User: The target is a putative DNA polymerase III epsilon subunit from the Terrabacteria group.

Target sequence: MTRVVAVDVETASSDHRSMCAIGLSVLENGVLEEAFYSLIKPAANANHFEYFNTKVHGIHPKDVQDAPTLPEVYPTIKSLLESGIVVAHNAVFDVSVIKNCCLNTGCPVPKVTYFDSVPLSRRAFPLLVNHKLDTVARYLKIPLDHHHAGSDAYACLAIVAAAMAKYEMCDCETMLNYLKISLKRM

Starting nanobody, numbered sequentially along the chain: QVQLVETGGGLVQAGGSLRLSCAASGSTKSLQLMGWFRQAPGKEREFVATIQWYRGITYYADSVKGRFTISRDNGKNMVYLQMHSLKPEDTAIYYCAANYYTGDTDPSQMRYWGQGTQVTVSS

Computed backbone of the complex, before any changes:
């Protein structure tokens, strides 16, 4: 039975090595749970915080001063990411940040199979003004504290669950095949 | 460095109530989880309740659901455990604990511990 894992990251700057928060949620056997949330202290070569990023997600340099570094919590993150099919809303961003942070810190790049919930949302809920996370979550009445990686990952996965319910499918891969949504590898 | 100080333990008769408090001080900005664990004589430390710092999501051990409530005072770095309908088997040293990430109730994964406060429930 396919487990689905949603991931969301926040970055301190436009540098994809600057992860400062990560959230993971898990959907398995109809149960959706938040599995992991941590602030991340970015590596010294990518620890500049841009004003716009902080304005969006509310994370300041002082908030991550004592946070774990990626290597310190990475075994847990890698295990979760490799435990099923991964999803993110605009997944190219999250995948790139994870890969670049792993390469920058010496963590092994995870073996991830993934898809993007944006195309899923577009096909499952086509009559929305756009398919941004907050728009889709509001339509589906999913509680969202937008730009918090834990809340965003949970909401992303709730969208997947809602699509599965719409198509009356209990297996995510079956739904993705039906909708012609391709899985990608990291 | 984070310091955790528990208060509120004591002796109470079965069926009674107690409220434990935990004050966190020091470098608390990065904490994501706080909670309570307990250890009875001759037993291993066990999970009681946790609360996620930002989202307020709570988890409880099955043995205390419906009787215990964990809460956080917004802005004071305080966590509370309200205990009702206490039983002799609740007798233990209660420890406050904290961590930098959520998603774990294993005592071995907690980063910071308080000194503990004794709760004794008499029959």

All structures and binding effects here are computed from models, not measured.

The first step changes the nanobody's S to N at position 30 and T to W at position 102. S30 hydrogen-bonds to the target's backbone at D63, D66 and A67, and T102 to its backbone at Y37. Should I worry about binding?

Expert: Yes, it is predicted to worsen greatly, and the model cannot place the nanobody reliably. Either larger side chain might crowd a close approach to the target's backbone.

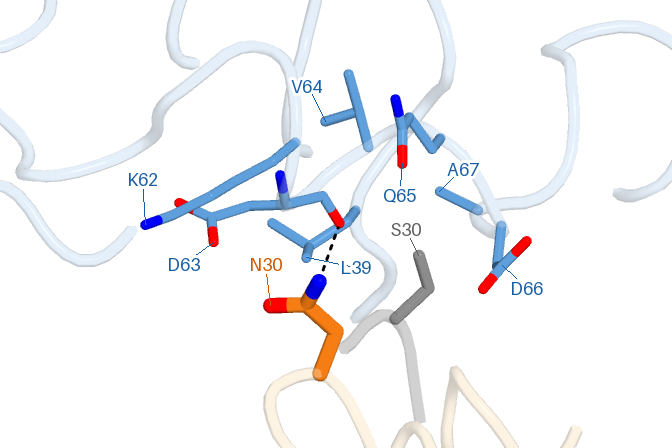
S to N at position 30, with the old side chain gray, the new one orange and target residues, including D63, D66 and A67, blue. Throughout, dashed lines are the polar contacts of just the one model drawn; the description keeps to bonds found in a majority of the models.

User: Next come S to Q at position 27 and Y to W at position 54. S27 hydrogen-bonds to the target's D66, while Y54 hydrogen-bonds to D145 and lies against H148. How does the bound state respond?

Expert: It is predicted to be destabilised. Q27 only rests on D66, and W54 spreads over the target's E34, Y37, H148, G150 and S151, while the nanobody's R55 leaves H148. The extra surface may not repay the lost hydrogen bonds.

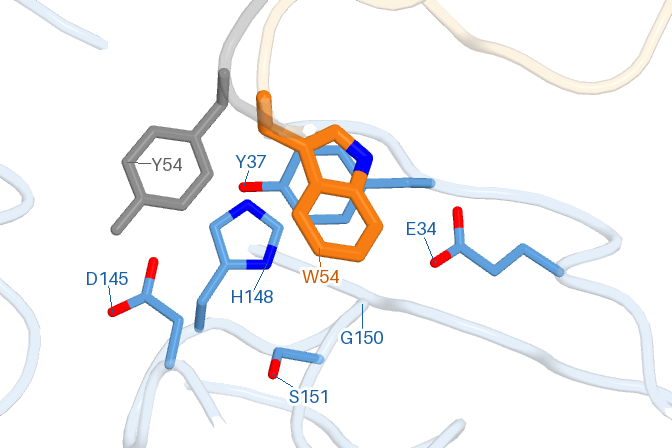
Y to W at position 54, with target residues including Y37, D145 and H148.

User: Verdict on Y to Q at position 54 with Y to W at position 101? Y54 contacts the target's D145 and H148, and Y101 sits against its F36, S38 and V73.

Expert: Beneficial in the prediction, so this becomes the baseline. Q54 only grazes the target's Y37 and H148, while W101 keeps the tyrosine's partners. Its larger ring may cover that mostly hydrophobic patch better, though neither replacement is tested alone.

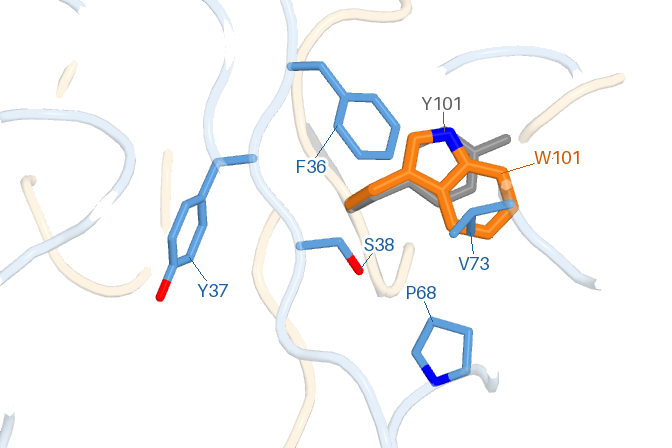
Y to W at position 101, with target residues including F36, S38 and V73.

User: What verdict would you give G to L at position 103? This CDR3 glycine just brushes the target's A35.

Expert: Very unfavourable; predicted binding drops sharply. L103 makes only glancing contact with the target's A35, F36 and T76, and the nanobody's S30 loses its bond to the D66 backbone. The loop may need glycine's flexibility or small size.

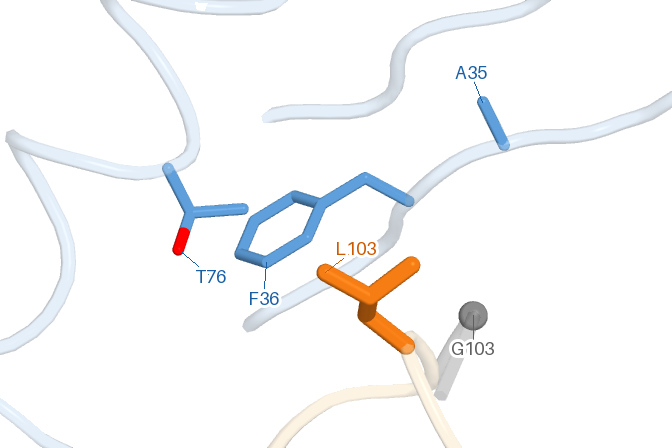
G to L at position 103, with the target's A35, F36 and T76.

User: I'm worried about S to I at position 27 with R to N at position 55. S27 rests on the target's D66, and R55 forms a salt bridge with E34 and leans on H148 and S151. Should I be?

Expert: No, predicted binding is about the same, and the baseline stays. I27 has no lasting contact, N55 scarcely reaches E34, and S30 loses its D66 backbone bond, while the nanobody's K29 gains contact with the target's D63. The salt bridge may be dispensable, or its loss offset.

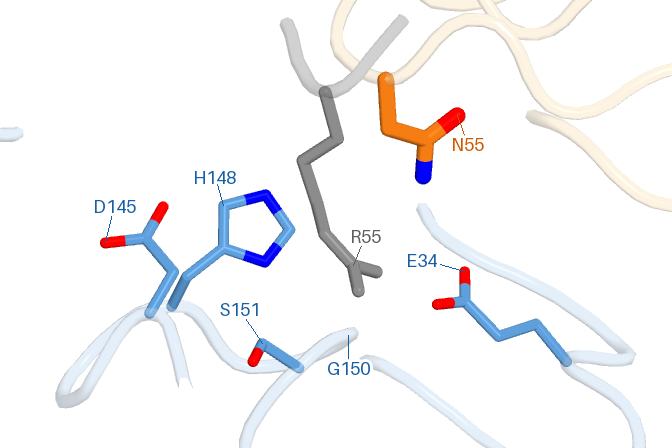
R to N at position 55, with target residues including E34, H148 and S151.

User: How would you characterise I to K at position 57 with G to Y at position 103? The old residues skim the target's E34 and A35, respectively.

Expert: The modelled complex is strongly destabilised. K57 forms no salt bridge with E34, and Y103 only grazes the target's A35 and F36. S30's D66 bond goes again, but it also went in the neutral step. Given the leucine result, losing glycine is the likelier cause.

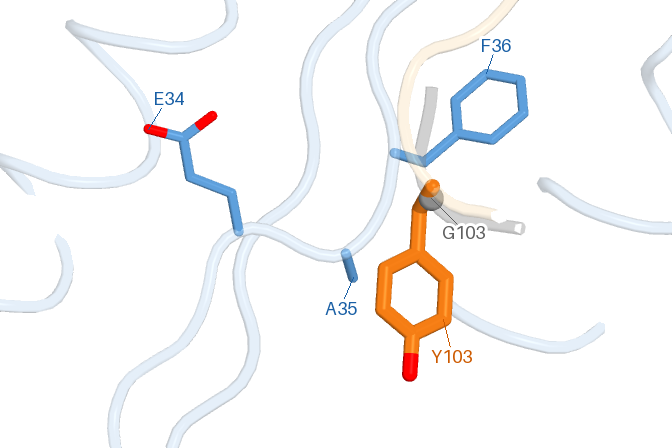
G to Y at position 103, with the target's E34, A35 and F36.

User: Verdict on Y to V at position 100 with G to E at position 103? Y100 bonds through its backbone to the target's S38 and rests on P68; G103 brushes A35.

Expert: Predicted to be highly detrimental. V100 keeps both contacts, E103 finds no steady partner, and S30 loses its bonds to the target's backbone at D63 and A67. A reshaped CDR3 might shift the whole nanobody, with either replacement responsible.

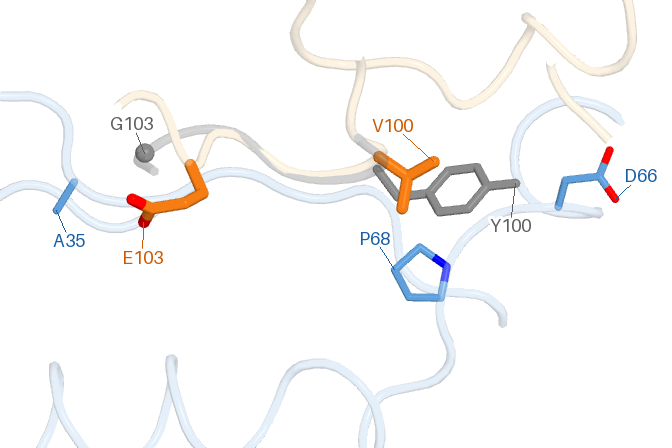
Y to V at position 100 and G to E at position 103, with the target's A35, D66 and P68.

User: What about Y to G at position 100 alone, where the tyrosine contacts the target's S38 and P68?

Expert: Very unfavourable for predicted binding, with no dependable bound arrangement. Glycine could still make a backbone bond, so the side chain probably matters, by covering P68 or steadying the loop.

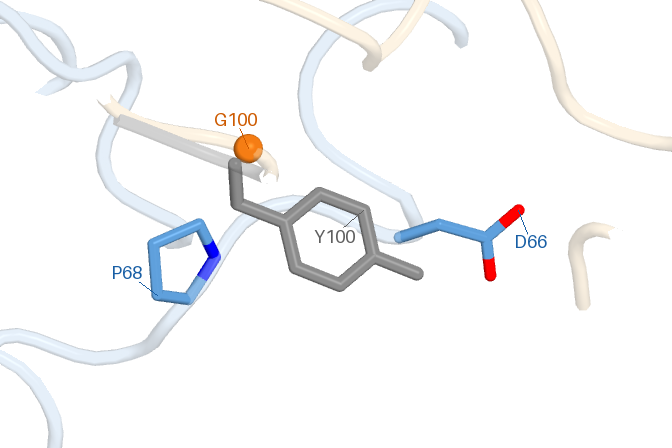
Y to G at position 100, with the target's D66 and P68.

User: Should I fear G to K at position 103, in place of glycine's light touch on the target's A35?

Expert: Yes, binding is predicted to worsen. K103 still only skims A35, and S30's D66 backbone bond is lost. Lysine seems to cost the loop its freedom without gaining a partner.

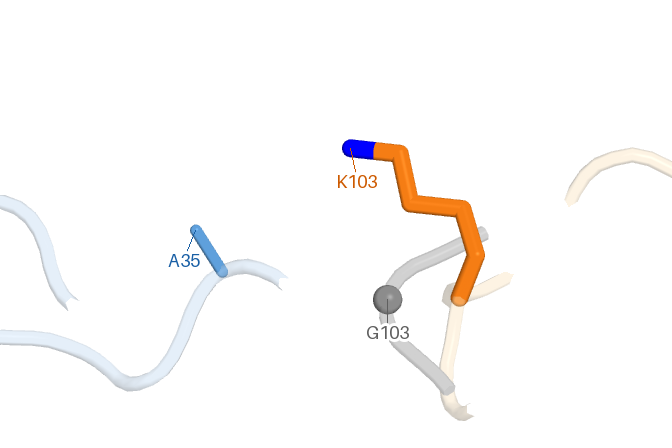
G to K at position 103, with the target's A35.

User: How does G to W at position 103, again next to the target's A35, affect the bound state?

Expert: It is predicted to be severely destabilised, and no reliable placement emerges. The bulky ring is probably hard to fit in a spot that suits glycine.

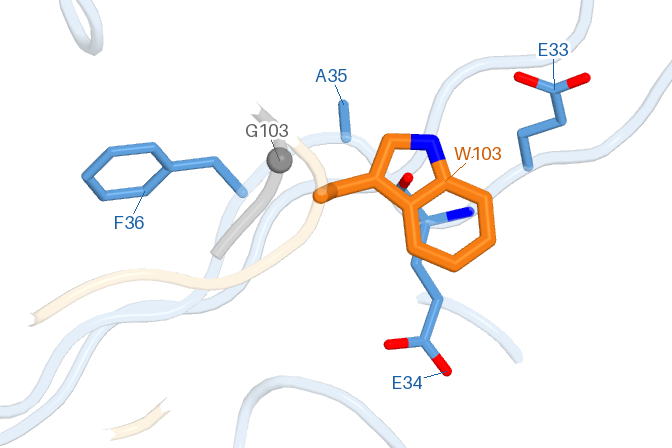
G to W at position 103, with the target's E33, E34, A35 and F36.

User: Verdict on Q to N at position 52 with T to I at position 102? Q52 grazes the target's E34. T102 rests on Y37 and bonds to its backbone through both main chain and side chain.

Expert: Detrimental, by prediction. N52 gains a hydrogen bond to E34, and I102 lies against E34 and Y37, keeping the main-chain bond. Isoleucine lacks threonine's hydroxyl, whose loss may outweigh those gains.

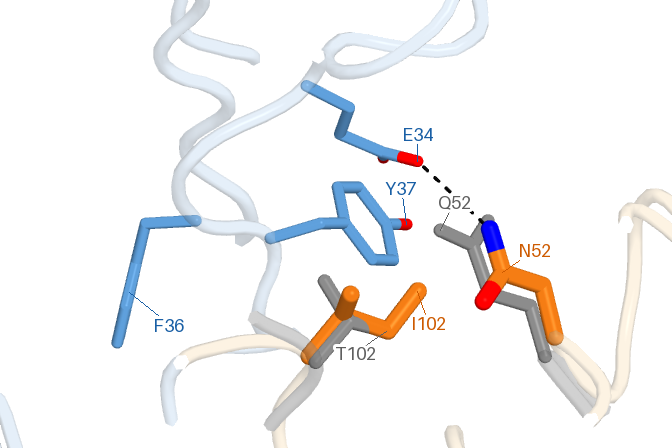
T to I at position 102 and Q to N at position 52, with the target's E34, F36 and Y37.

User: How would you judge R to Y at position 55 with W to S at position 101? R55 contacts the target's E34, H148 and S151, and W101 covers F36, S38 and V73.

Expert: Very unfavourable; predicted binding falls steeply and the model settles on no trustworthy complex. Since R55 was replaced earlier without net harm, I suspect the missing tryptophan ring, though tyrosine could also fit badly at 55.

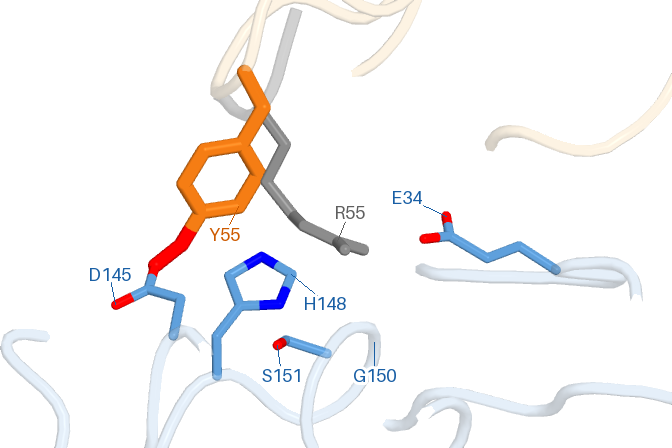
R to Y at position 55, with target residues including E34, H148 and S151.

User: Might K to R at position 29 with L to I at position 31 wreck binding? In CDR1, K29 lies against the target's K62, and L31 has no lasting target contact.

Expert: No, it is predicted to enhance it, and both replacements join the baseline. R29 contacts the target's K62 and D63, forming a salt bridge with D63 that plausibly outweighs repulsion from K62. I31 stays off the target but could help shape the loop.

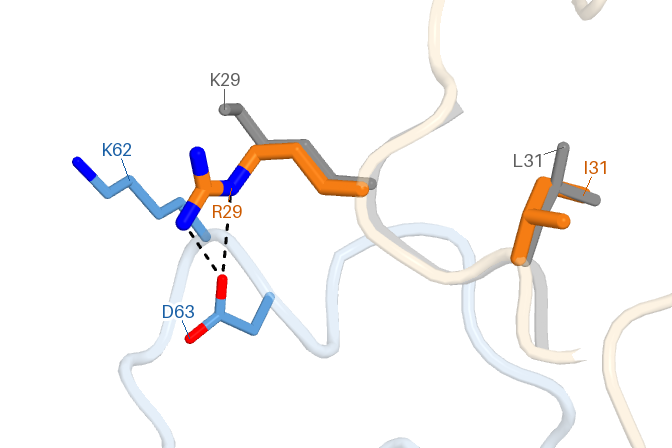
K to R at position 29 and L to I at position 31, with the target's K62 and D63.

User: What do Q to N at position 54 and T to V at position 102 do to the bound state? In this baseline, Q54 hydrogen-bonds to the target's H148, and T102 holds Y37.

Expert: They destabilise it greatly in the model. N54 loses contact, and V102 keeps only the main-chain bond to Y37. The nanobody's Y100 also loses its bond to the target's S38, although S27 gains contact with D66. The shorter amide and the missing hydroxyl could both contribute.

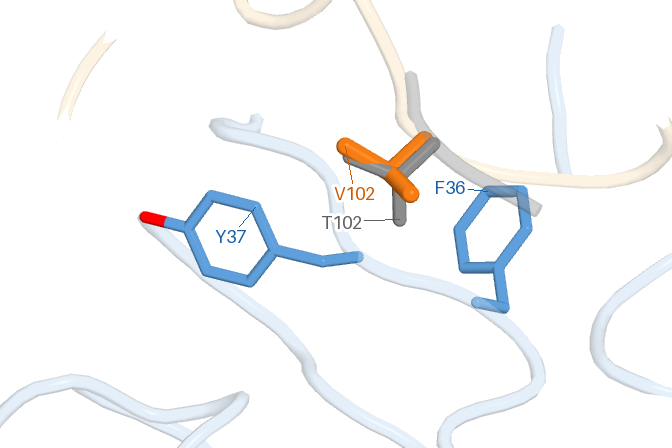
T to V at position 102, with the target's F36 and Y37.

User: Verdict on G to V at position 103, where glycine skims the target's A35?

Expert: Predicted to be detrimental. V103 makes no persistent target contact. With even this modest side chain disfavoured, backbone flexibility may matter as well as space.

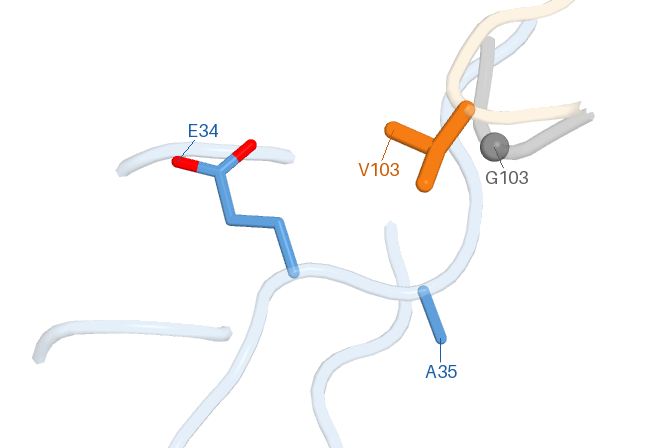
G to V at position 103, with the target's E34 and A35.

User: What verdict would you give S to F at position 30 with I to S at position 57? S30 bonds to the target's backbone at D63 and A67 and nestles against D66; I57 grazes E34.

Expert: Very unfavourable; predicted binding plunges, leaving no convincing bound arrangement. Phenylalanine is bulky and lacks serine's hydroxyl, making it the likelier cause, though the change at 57 may contribute.

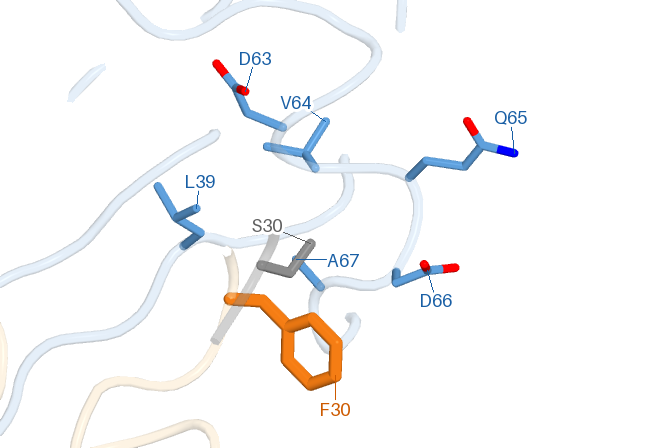
S to F at position 30, with target residues including D63, D66 and A67.

User: Should I worry about D to T at position 104? This CDR3 aspartate has no steady contact with the target.

Expert: No, binding is predicted to improve, and this becomes the baseline. T104 has no steady contact either, so the contacts don't explain the gain. Removing a negative charge near the target's acidic E33 and E34 is one possibility.

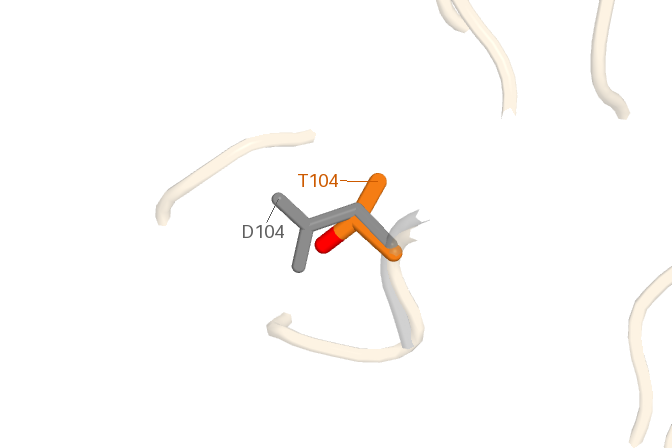
D to T at position 104, with no target residue close enough to be drawn.

User: Which design is best overall, and what does this target want?

Expert: The best carries R29, I31, Q54, W101 and T104. It is predicted to bind far better than the start, with a confidently modelled interface.

Its sequence is: QVQLVETGGGLVQAGGSLRLSCAASGSTRSIQLMGWFRQAPGKEREFVATIQWQRGITYYADSVKGRFTISRDNGKNMVYLQMHSLKPEDTAIYYCAANYWTGTTDPSQMRYWGQGTQVTVSS

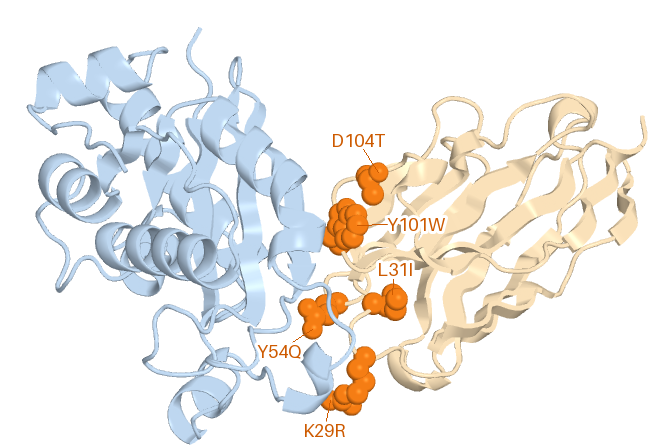
The final complex, with the target pale blue, the nanobody pale orange and side chains that differ from the start as orange spheres.

The predictions favour a CDR3 laid along the target's strand from F36 to S38. That means tyrosine at 100 over the target's P68, a large aromatic at 101 against F36 and V73, and threonine at 102 bonding to the Y37 backbone. Glycine is preferred at 103, and threonine over aspartate at 104.

In CDR1, they favour a small serine at 30 for the target's backbone at D63 and A67, and arginine at 29 to pair with D63. In CDR2, Q54 reaches the target's H148 and R55 pairs with E34, though that salt bridge appears negotiable. Many of these preferences rest on paired replacements and remain tentative.

The predictions argue against replacing G103, enlarging S30, removing the hydroxyl at 102, or stripping away the rings at 100 and 101.